Substitutions in a nanobody paratope facing a UrcA family protein

The target was a UrcA family protein from Sphingomonas, and the binder was a nanobody of 120 residues. The chosen site posed two chemical problems side by side. One part was a largely nonpolar pocket between helices, which had to be filled by side chains able to shed water. The other was a helical surface rich in arginine and glutamate, where a binder had to answer charges of both signs, and it ended in a short loop containing glycine and proline. The binding effects described here were computed by scoring modelled complexes; neither structures nor affinities were measured.

Target sequence: MLAAIVAAQFTIAVSAPAPGNLSEALYAASVDASGSRLCDRRTGARYAALFNRRYGARIRALTRYHESRYGPDPDFIITTSCRITLAPARELDRNHSRAMDRFDDTLRALERRFGPTDDIR
Starting nanobody sequence: QVQLQESGGGLVQPGGSLRLSCAASGSISSDNRMGWYRQTPGNQRELVATIYTDGVAYYADSLKGRFTISRENAENTVYLQMNSLKPEDTAIYYCKYLDLSWWPAPPEYWGQGTQVTVSS

The two are predicted to dock like this:
């Protein structure tokens, strides 16, 4: 975990990522919401499409702004493997909805800290 | 899928110039980043320069303004103009393509490498 970004659940922020690897922090924060942990390719692809429709443009804007100031982030090793689940579809969708909410909080925190405007309130 | 074809490497004397080219073909996204990395024996690849589809470019600090990256979007081709070459610029230069239109981590694509040798 980029220990930083559980801040949306608590008033005390865990540490934000170093400016040089925002992409790694975003990847780690997005694994559940993007469907990357699901071995079920159909469900995973559906979640990835929902995720990208809602957050893709914002992620691109944030990473481009960060890279405009600091250059491209260093490469990192992707260590997340998929997991098989036996949960019913409705439970998977509820879990996914919660993952999307957590990512939304994290993305807003990253946008405030690293985004193009100082007046985000 | 994306294929990268590199050209322009070779042997050059110190102080000379070379222009590397990398043409990308296949399923090219409208939002991507292409760039050049280099590698010497026993070392990891290091960034040389990278450029986004909108023309914004970044350079490794060690280049000291000697290299210029540019791109021609109609041809999906990037160029690296290398001037004032020094023996320490000797390396295999690799082109890299990264699709930025999808999250998370889209596939990276690499060229085969082209050798640049700066020697008297």
């Amino acid at each position: 975990m980029l220990a930083a970004i559980v801040a949306a659940q608590f008033t005390i922020a865990v540490s934000a990522p170093a400016p040089g690897n925002l992409s790694e922090a975003l990847y780690a924060a997005s694994v559940d919401a993007s469907g990357s942990r699901l071995c079920d390719r159909r469900t995973g692809a559906r979640y990835a499409a929902l995720f990208n429709r809602r957050y893709g443009a914002r992620i691109r804007a944030l990473t481009r702004y960060h890279e405009s100031r600091y250059g491209p982030d260093p490469d990192f090793i992707i260590t997340t493997s998929c997991r098989i689940t036996l949960a019913p579809a409705r439970e998977l969708d509820r879990n996914h909805s919660r993952a999307m909410d957590r990512f939304d909080d994290t993305l807003r925190a990253l946008e405030r800290r690293f985004g193009p405007t100082d007046d985000i309130r | 899928q994306v294929q990268l074809q590199e050209s322009g490497g070779g042997l050059v004397q110190p102080g000379g110039s070379l222009r590397l080219s990398c043409a990308a073909s296949g399923s090219i996204s409208s939002d991507n980043r292409m760039g050049w990395y280099r590698q010497t024996p026993g070392n990891q690849r290091e960034l040389v320069a990278t450029i986004y589809t909108d023309g914004v470019a970044y350079y490794a600090d060690s280049l000291k303004g000697r290299f210029t990256i540019s791109r021609e979007n109609a041809e999906n081709t990037v160029y690296l103009q290398m001037n004032s070459l020094k023996p320490e610029d000797t390396a295999i230069y690799y082109c890299k393509y990264l699709d930025l239109s999808w999250w998370p981590a889209p596939p990276e694509y690499w060229g085969q490498g082209t050798q640049v040798t700066v020697s008297s």

Residues are numbered sequentially along each chain. In the starting model, binder W103 (CDR3) filled the pocket formed by target S23, L26, Y27, F51 and I59, while its neighbours W102 and P104 covered the rim. On the charged side, binder D31 (CDR1) and D54 (CDR2) paired with target R60 and R64, and binder R33 (CDR1) paired with target E67. Binder T50, Y52 and Y58, all in CDR2, lay over target R64, E67, G71 and P72. Each mutant below was compared with the parent, the best design reached by that point.

1. Under S101R, the affinity of this binder was predicted to move downward. S101, in CDR3, had made no steady contact with the target, and the model gave no reliable placement for R101. A plausible reason is that a long, positively charged side chain was poorly suited to a surface already carrying R60. The parent was retained.

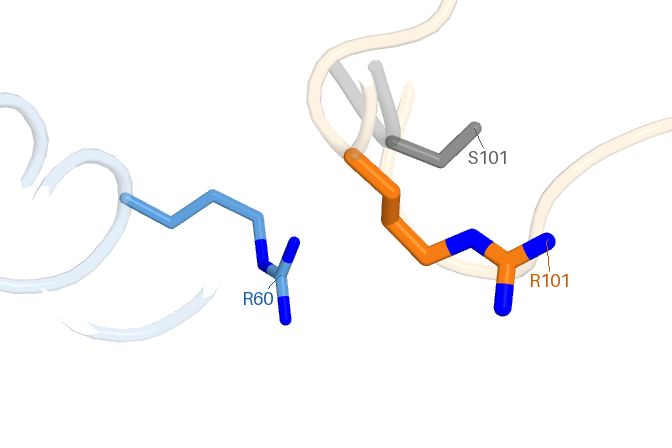
Close-up of S101R, with the old side chain in gray, the new one in orange and target residue R60 in blue. Here and below, any dashes link polar atoms that lie close in one sampled model; the discussion ignores those that don't recur across predictions.

2. D31E appeared to have no effect on predicted binding to the target. In CDR1, D31 had formed a salt bridge with target R60; E31 still lay against R60, although the salt bridge was no longer modelled. Both side chains are acidic, which may be why the longer one was tolerated. The parent stayed unchanged.

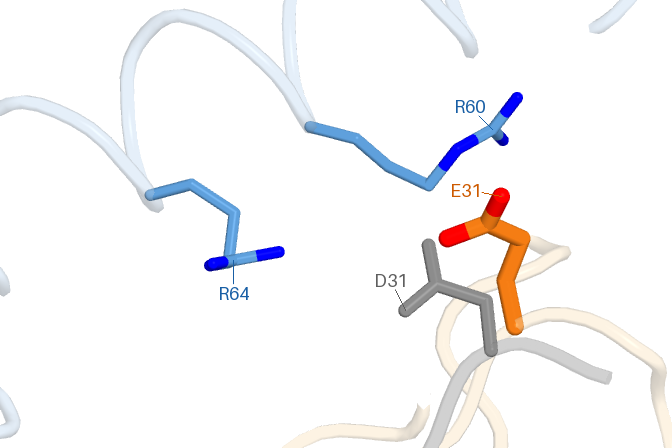
Close-up of D31E, with target residues R60 and R64.

3. The P104V variant was predicted to leave this binder less able to bind the target. P104, in CDR3, had rested against target Y27 and S34 at the edge of the pocket, whereas V104 could not be placed with confidence. Valine is also nonpolar, so lost hydrophobicity alone is an unlikely cause; proline's rigidity may have mattered. P104 was kept.

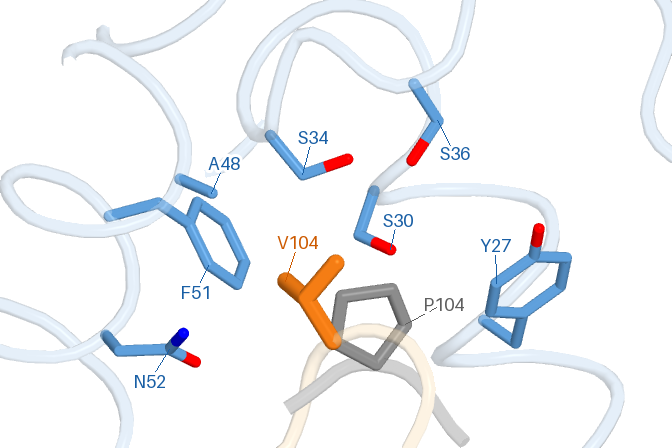
Close-up of P104V, with target residues Y27, S30, S34, S36, A48, F51 and N52.

4. Scoring of P104S against the target placed it below the parent in predicted affinity. The contacts of P104 with target Y27 and S34 were again the ones at stake, and S104 had no dependable modelled position. Serine is smaller, polar and more flexible than proline, so it probably offered Y27 a weaker surface. The parent was not replaced.

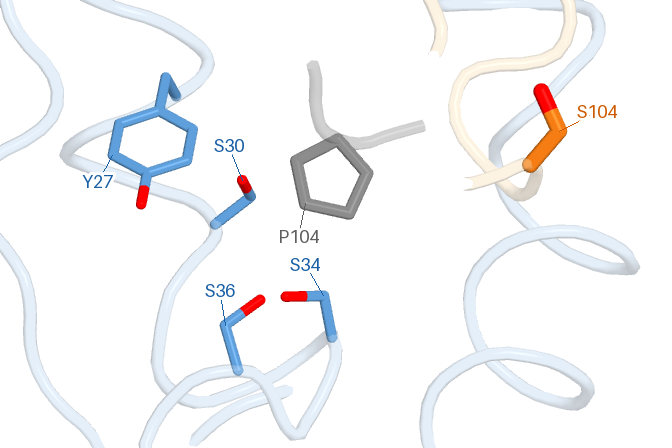
Close-up of P104S, the variant laid onto the earlier design's pose, with target residues Y27, S30, S34 and S36.

5. The predicted consequence of L100T was strengthened binding. L100, in CDR3, had only grazed target R60, and T100 did the same; elsewhere, binder Y58 lost its contact with target G71. These contacts do not explain the gain. Threonine is smaller and more polar than leucine, but how that helped remains open. The mutant became the new parent.

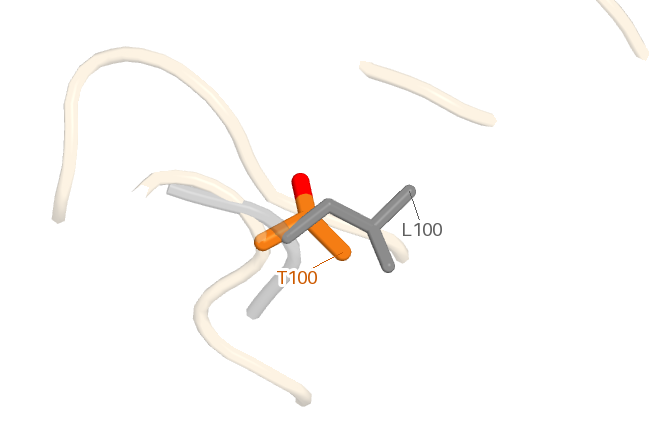
Close-up of L100T, with no target residue close enough to be drawn.

6. Following D54L, the target was predicted to be bound far worse than by the parent. D54, in CDR2, had formed a salt bridge with target R64, and L54 had no trustworthy placement. Leucine carries no charge, so the likeliest reason is that R64 lost its acidic partner. The parent, now carrying T100, was retained.

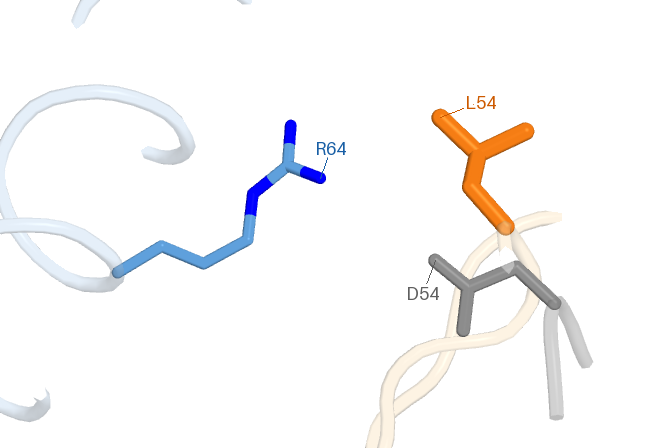
Close-up of D54L, with target residue R64.

7. Under Y52R, the affinity of this binder was predicted to move sharply downward. Y52, in CDR2, had lain against target R64 and E67 and hydrogen-bonded to E67. R52 could not be positioned reliably. Arginine might have been expected to suit E67, but it would also have brought a positive charge towards R64, a probable source of repulsion. Y52 was kept.

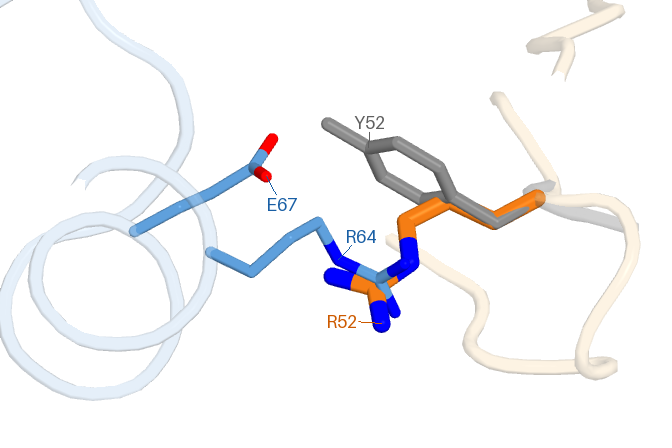
Close-up of Y52R, the variant laid onto the earlier design's pose, with target residues R64 and E67.

8. D54N appeared to impair predicted binding to the target. The D54 salt bridge with target R64 disappeared, leaving N54 in marginal contact with it. The modelled pose also shifted: binder D31 now paired with R64, L47 reached target P72, and Y58 reached target Y70. Asparagine is close to aspartate in size but neutral, so the missing charge was probably costly, despite these new contacts. The parent stood.

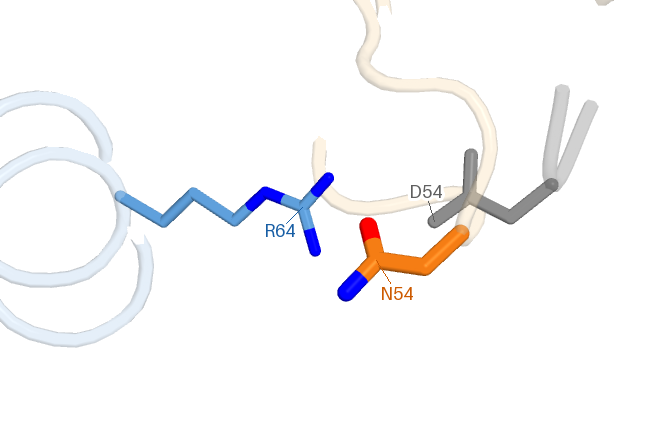
Close-up of D54N, with target residue R64.

9. The T100Q variant was predicted to leave this binder less able to bind the target. T100 and Q100 both made only slight contact with target R60, so the contacts do not account for the loss. Glutamine is polar, like threonine, which suggests that polarity alone had not produced the earlier gain at this position. T100 was retained.

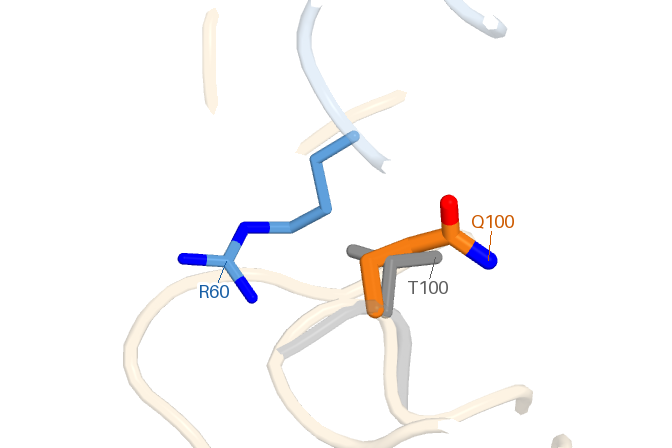
Close-up of T100Q, with target residue R60.

10. Scoring of Y52F against the target placed it above the parent in predicted affinity. F52 kept the contacts with target R64 and E67 but gave up the hydrogen bond to E67. Around it, binder R33 and L47 gained contact with target P72, while Y58 gained Y70 and lost E67. The aromatic ring seems to have mattered more than the hydroxyl group. The mutant became the parent.

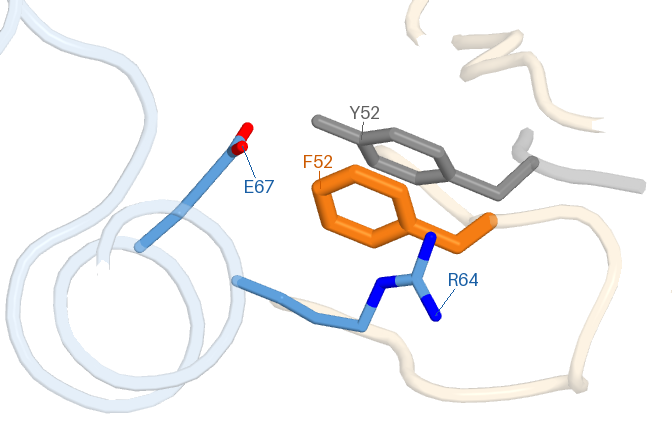
Close-up of Y52F, with target residues R64 and E67.

11. The predicted consequence of Y58V was greatly weakened binding. Y58, in CDR2, had lain against target Y70 and G71; V58 touched E67, G71 and P72 instead. Contact with the target was therefore not lost, but its character changed. Valine has no aromatic ring to set against Y70, which may explain the penalty. The parent kept Y58.

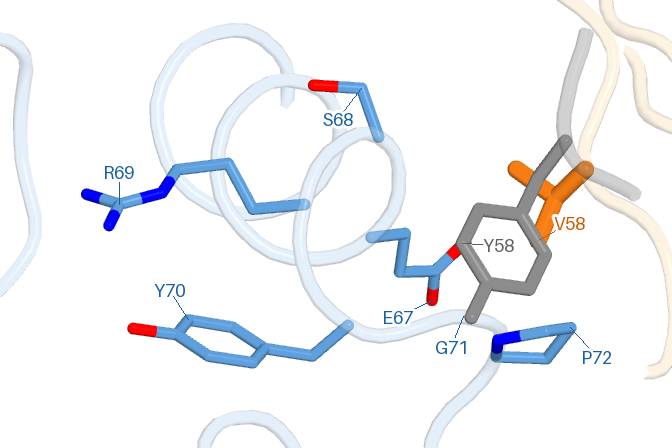
Close-up of Y58V, with target residues E67, S68, R69, Y70, G71 and P72.

12. Following D54N, now tried beside F52 and T100, the target was predicted to be bound worse than by the parent. N54 still lay against target R64, but the salt bridge made by D54 was gone. The result agreed with the earlier test of the same substitution: proximity to R64 was apparently no substitute for a negative charge. D54 remained.

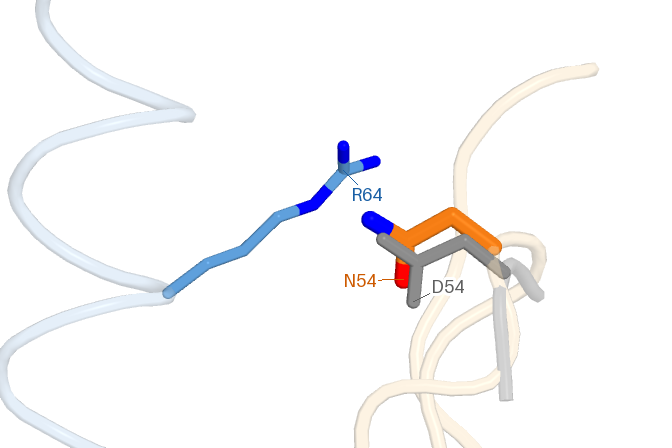
Close-up of D54N, with target residue R64.

13. Under W103E, the affinity of this binder was predicted to move steeply downward. W103, in CDR3, had filled the pocket of target S23, L26, Y27, F51 and I59, with a side-chain hydrogen bond to S30 and a backbone one to N52. E103 had no credible modelled placement. Burying a charged side chain among nonpolar ones is unfavourable, the probable reason here. The parent was unchanged.

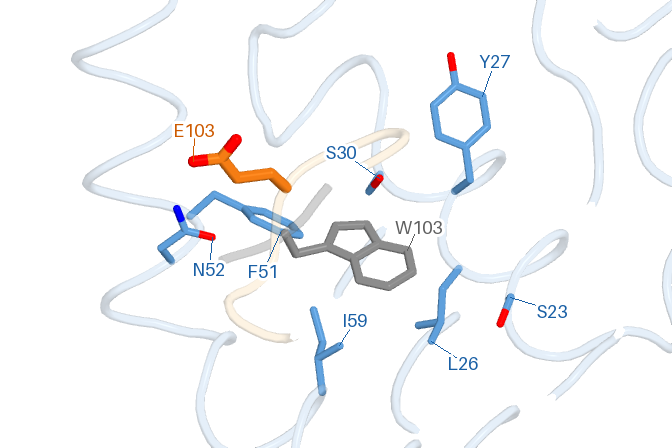
Close-up of W103E, with target residues S23, L26, Y27, S30, F51, N52 and I59.

14. T50I appeared to impair predicted binding to the target. T50, in CDR2, had touched target P72, and I50 made no lasting contact. Binder R33 also lost P72 and F52 lost E67, although D31 regained its salt bridge with R60. The bulkier, wholly nonpolar isoleucine may have fitted poorly beside these neighbours. T50 was kept.

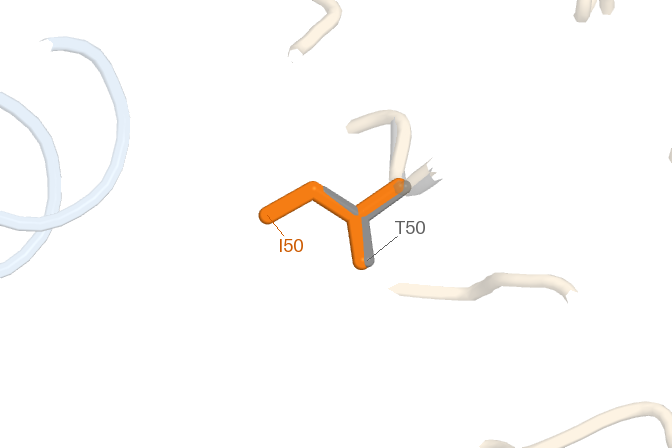
Close-up of T50I, the old binder laid onto the new pose, with no target residue close enough to be drawn.

15. The W103F variant was predicted to leave this binder far less able to bind the target. F103 stayed in the pocket against L26, Y27, S30, F51 and I59, and its backbone still hydrogen-bonded to N52. It lost contact with S23 and the side-chain hydrogen bond to S30. A smaller ring without a polar group probably filled the pocket less well, and a new D31 salt bridge with R60 did not compensate. The parent was retained.

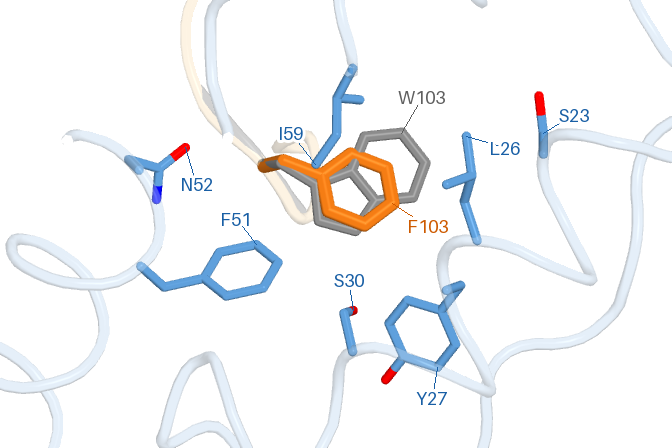
Close-up of W103F, with target residues S23, L26, Y27, S30, F51, N52 and I59.

16. Scoring of F52V against the target placed it far below the parent in predicted affinity. F52 had covered target R64 and E67, whereas V52 had no settled position in the model. Valine is smaller and not aromatic, so it likely left this surface poorly covered. F52 was carried on.

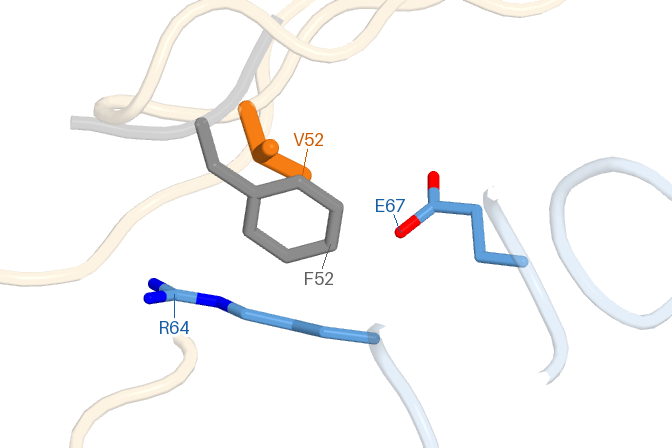
Close-up of F52V, with target residues R64 and E67.

17. The predicted consequence of F52W was strengthened binding. W52 kept the contacts with target R64 and E67, added T63, and hydrogen-bonded to E67. Binder D31 also gained a salt bridge with R60, and T50 a hydrogen bond to E67. The larger aromatic surface, together with a polar group, plausibly accounts for the gain. The mutant replaced the parent.

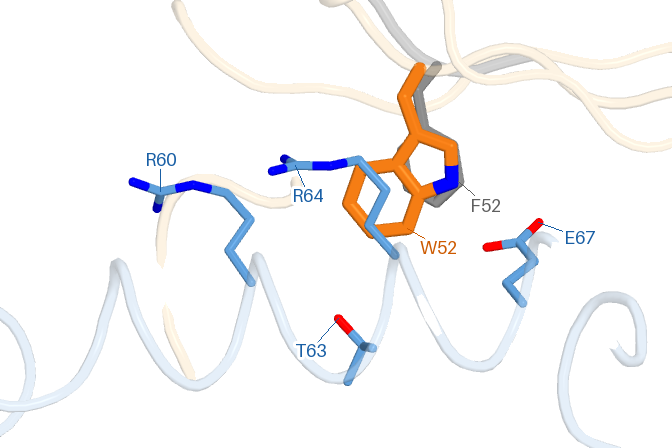
Close-up of F52W, with target residues R60, T63, R64 and E67.

This last mutant was the best design overall. It differed from the starting nanobody by Y52W and L100T, and was predicted to bind far better.

Final nanobody sequence: QVQLQESGGGLVQPGGSLRLSCAASGSISSDNRMGWYRQTPGNQRELVATIWTDGVAYYADSLKGRFTISRENAENTVYLQMNSLKPEDTAIYYCKYLDTSWWPAPPEYWGQGTQVTVSS

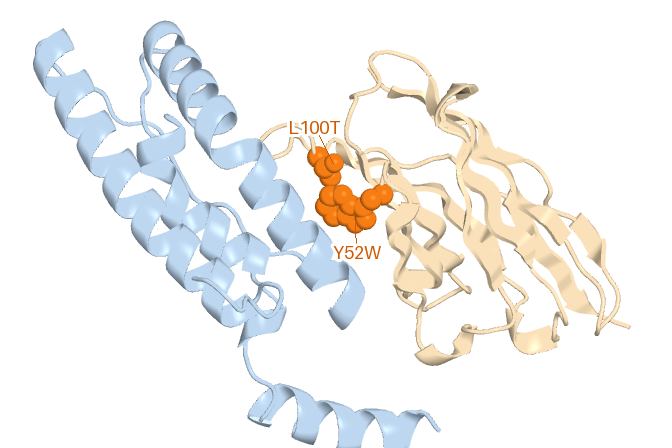
The whole final complex, with the target in pale blue, the binder in pale orange and the side chains that differ from the start as orange spheres.

Taken together, the predictions favored a binder that anchors itself in the helical pocket and answers the charged surface beside it. At position 103 they favored tryptophan; phenylalanine was too little and glutamate was unsuitable. P104 was best left alone at the pocket's edge, since neither valine nor serine replaced it. Over target R64 and E67, position 52 called for a broad aromatic side chain: tryptophan ranked above phenylalanine, and phenylalanine above tyrosine, while valine and arginine failed. Position 54 needed a true negative charge opposite R64, as leucine and, twice, asparagine fell short. Position 31 accepted either acid near R60. Y58 was preferred to valine near Y70, and T50 to isoleucine near P72. Threonine was favored at position 100 over leucine and glutamine, for reasons the contacts did not reveal. An added arginine at position 101 was best avoided. R33 and W102 also made contacts in the final model, with E67 and with A48, A49 and N52 respectively, but neither was varied, so their importance remains untested.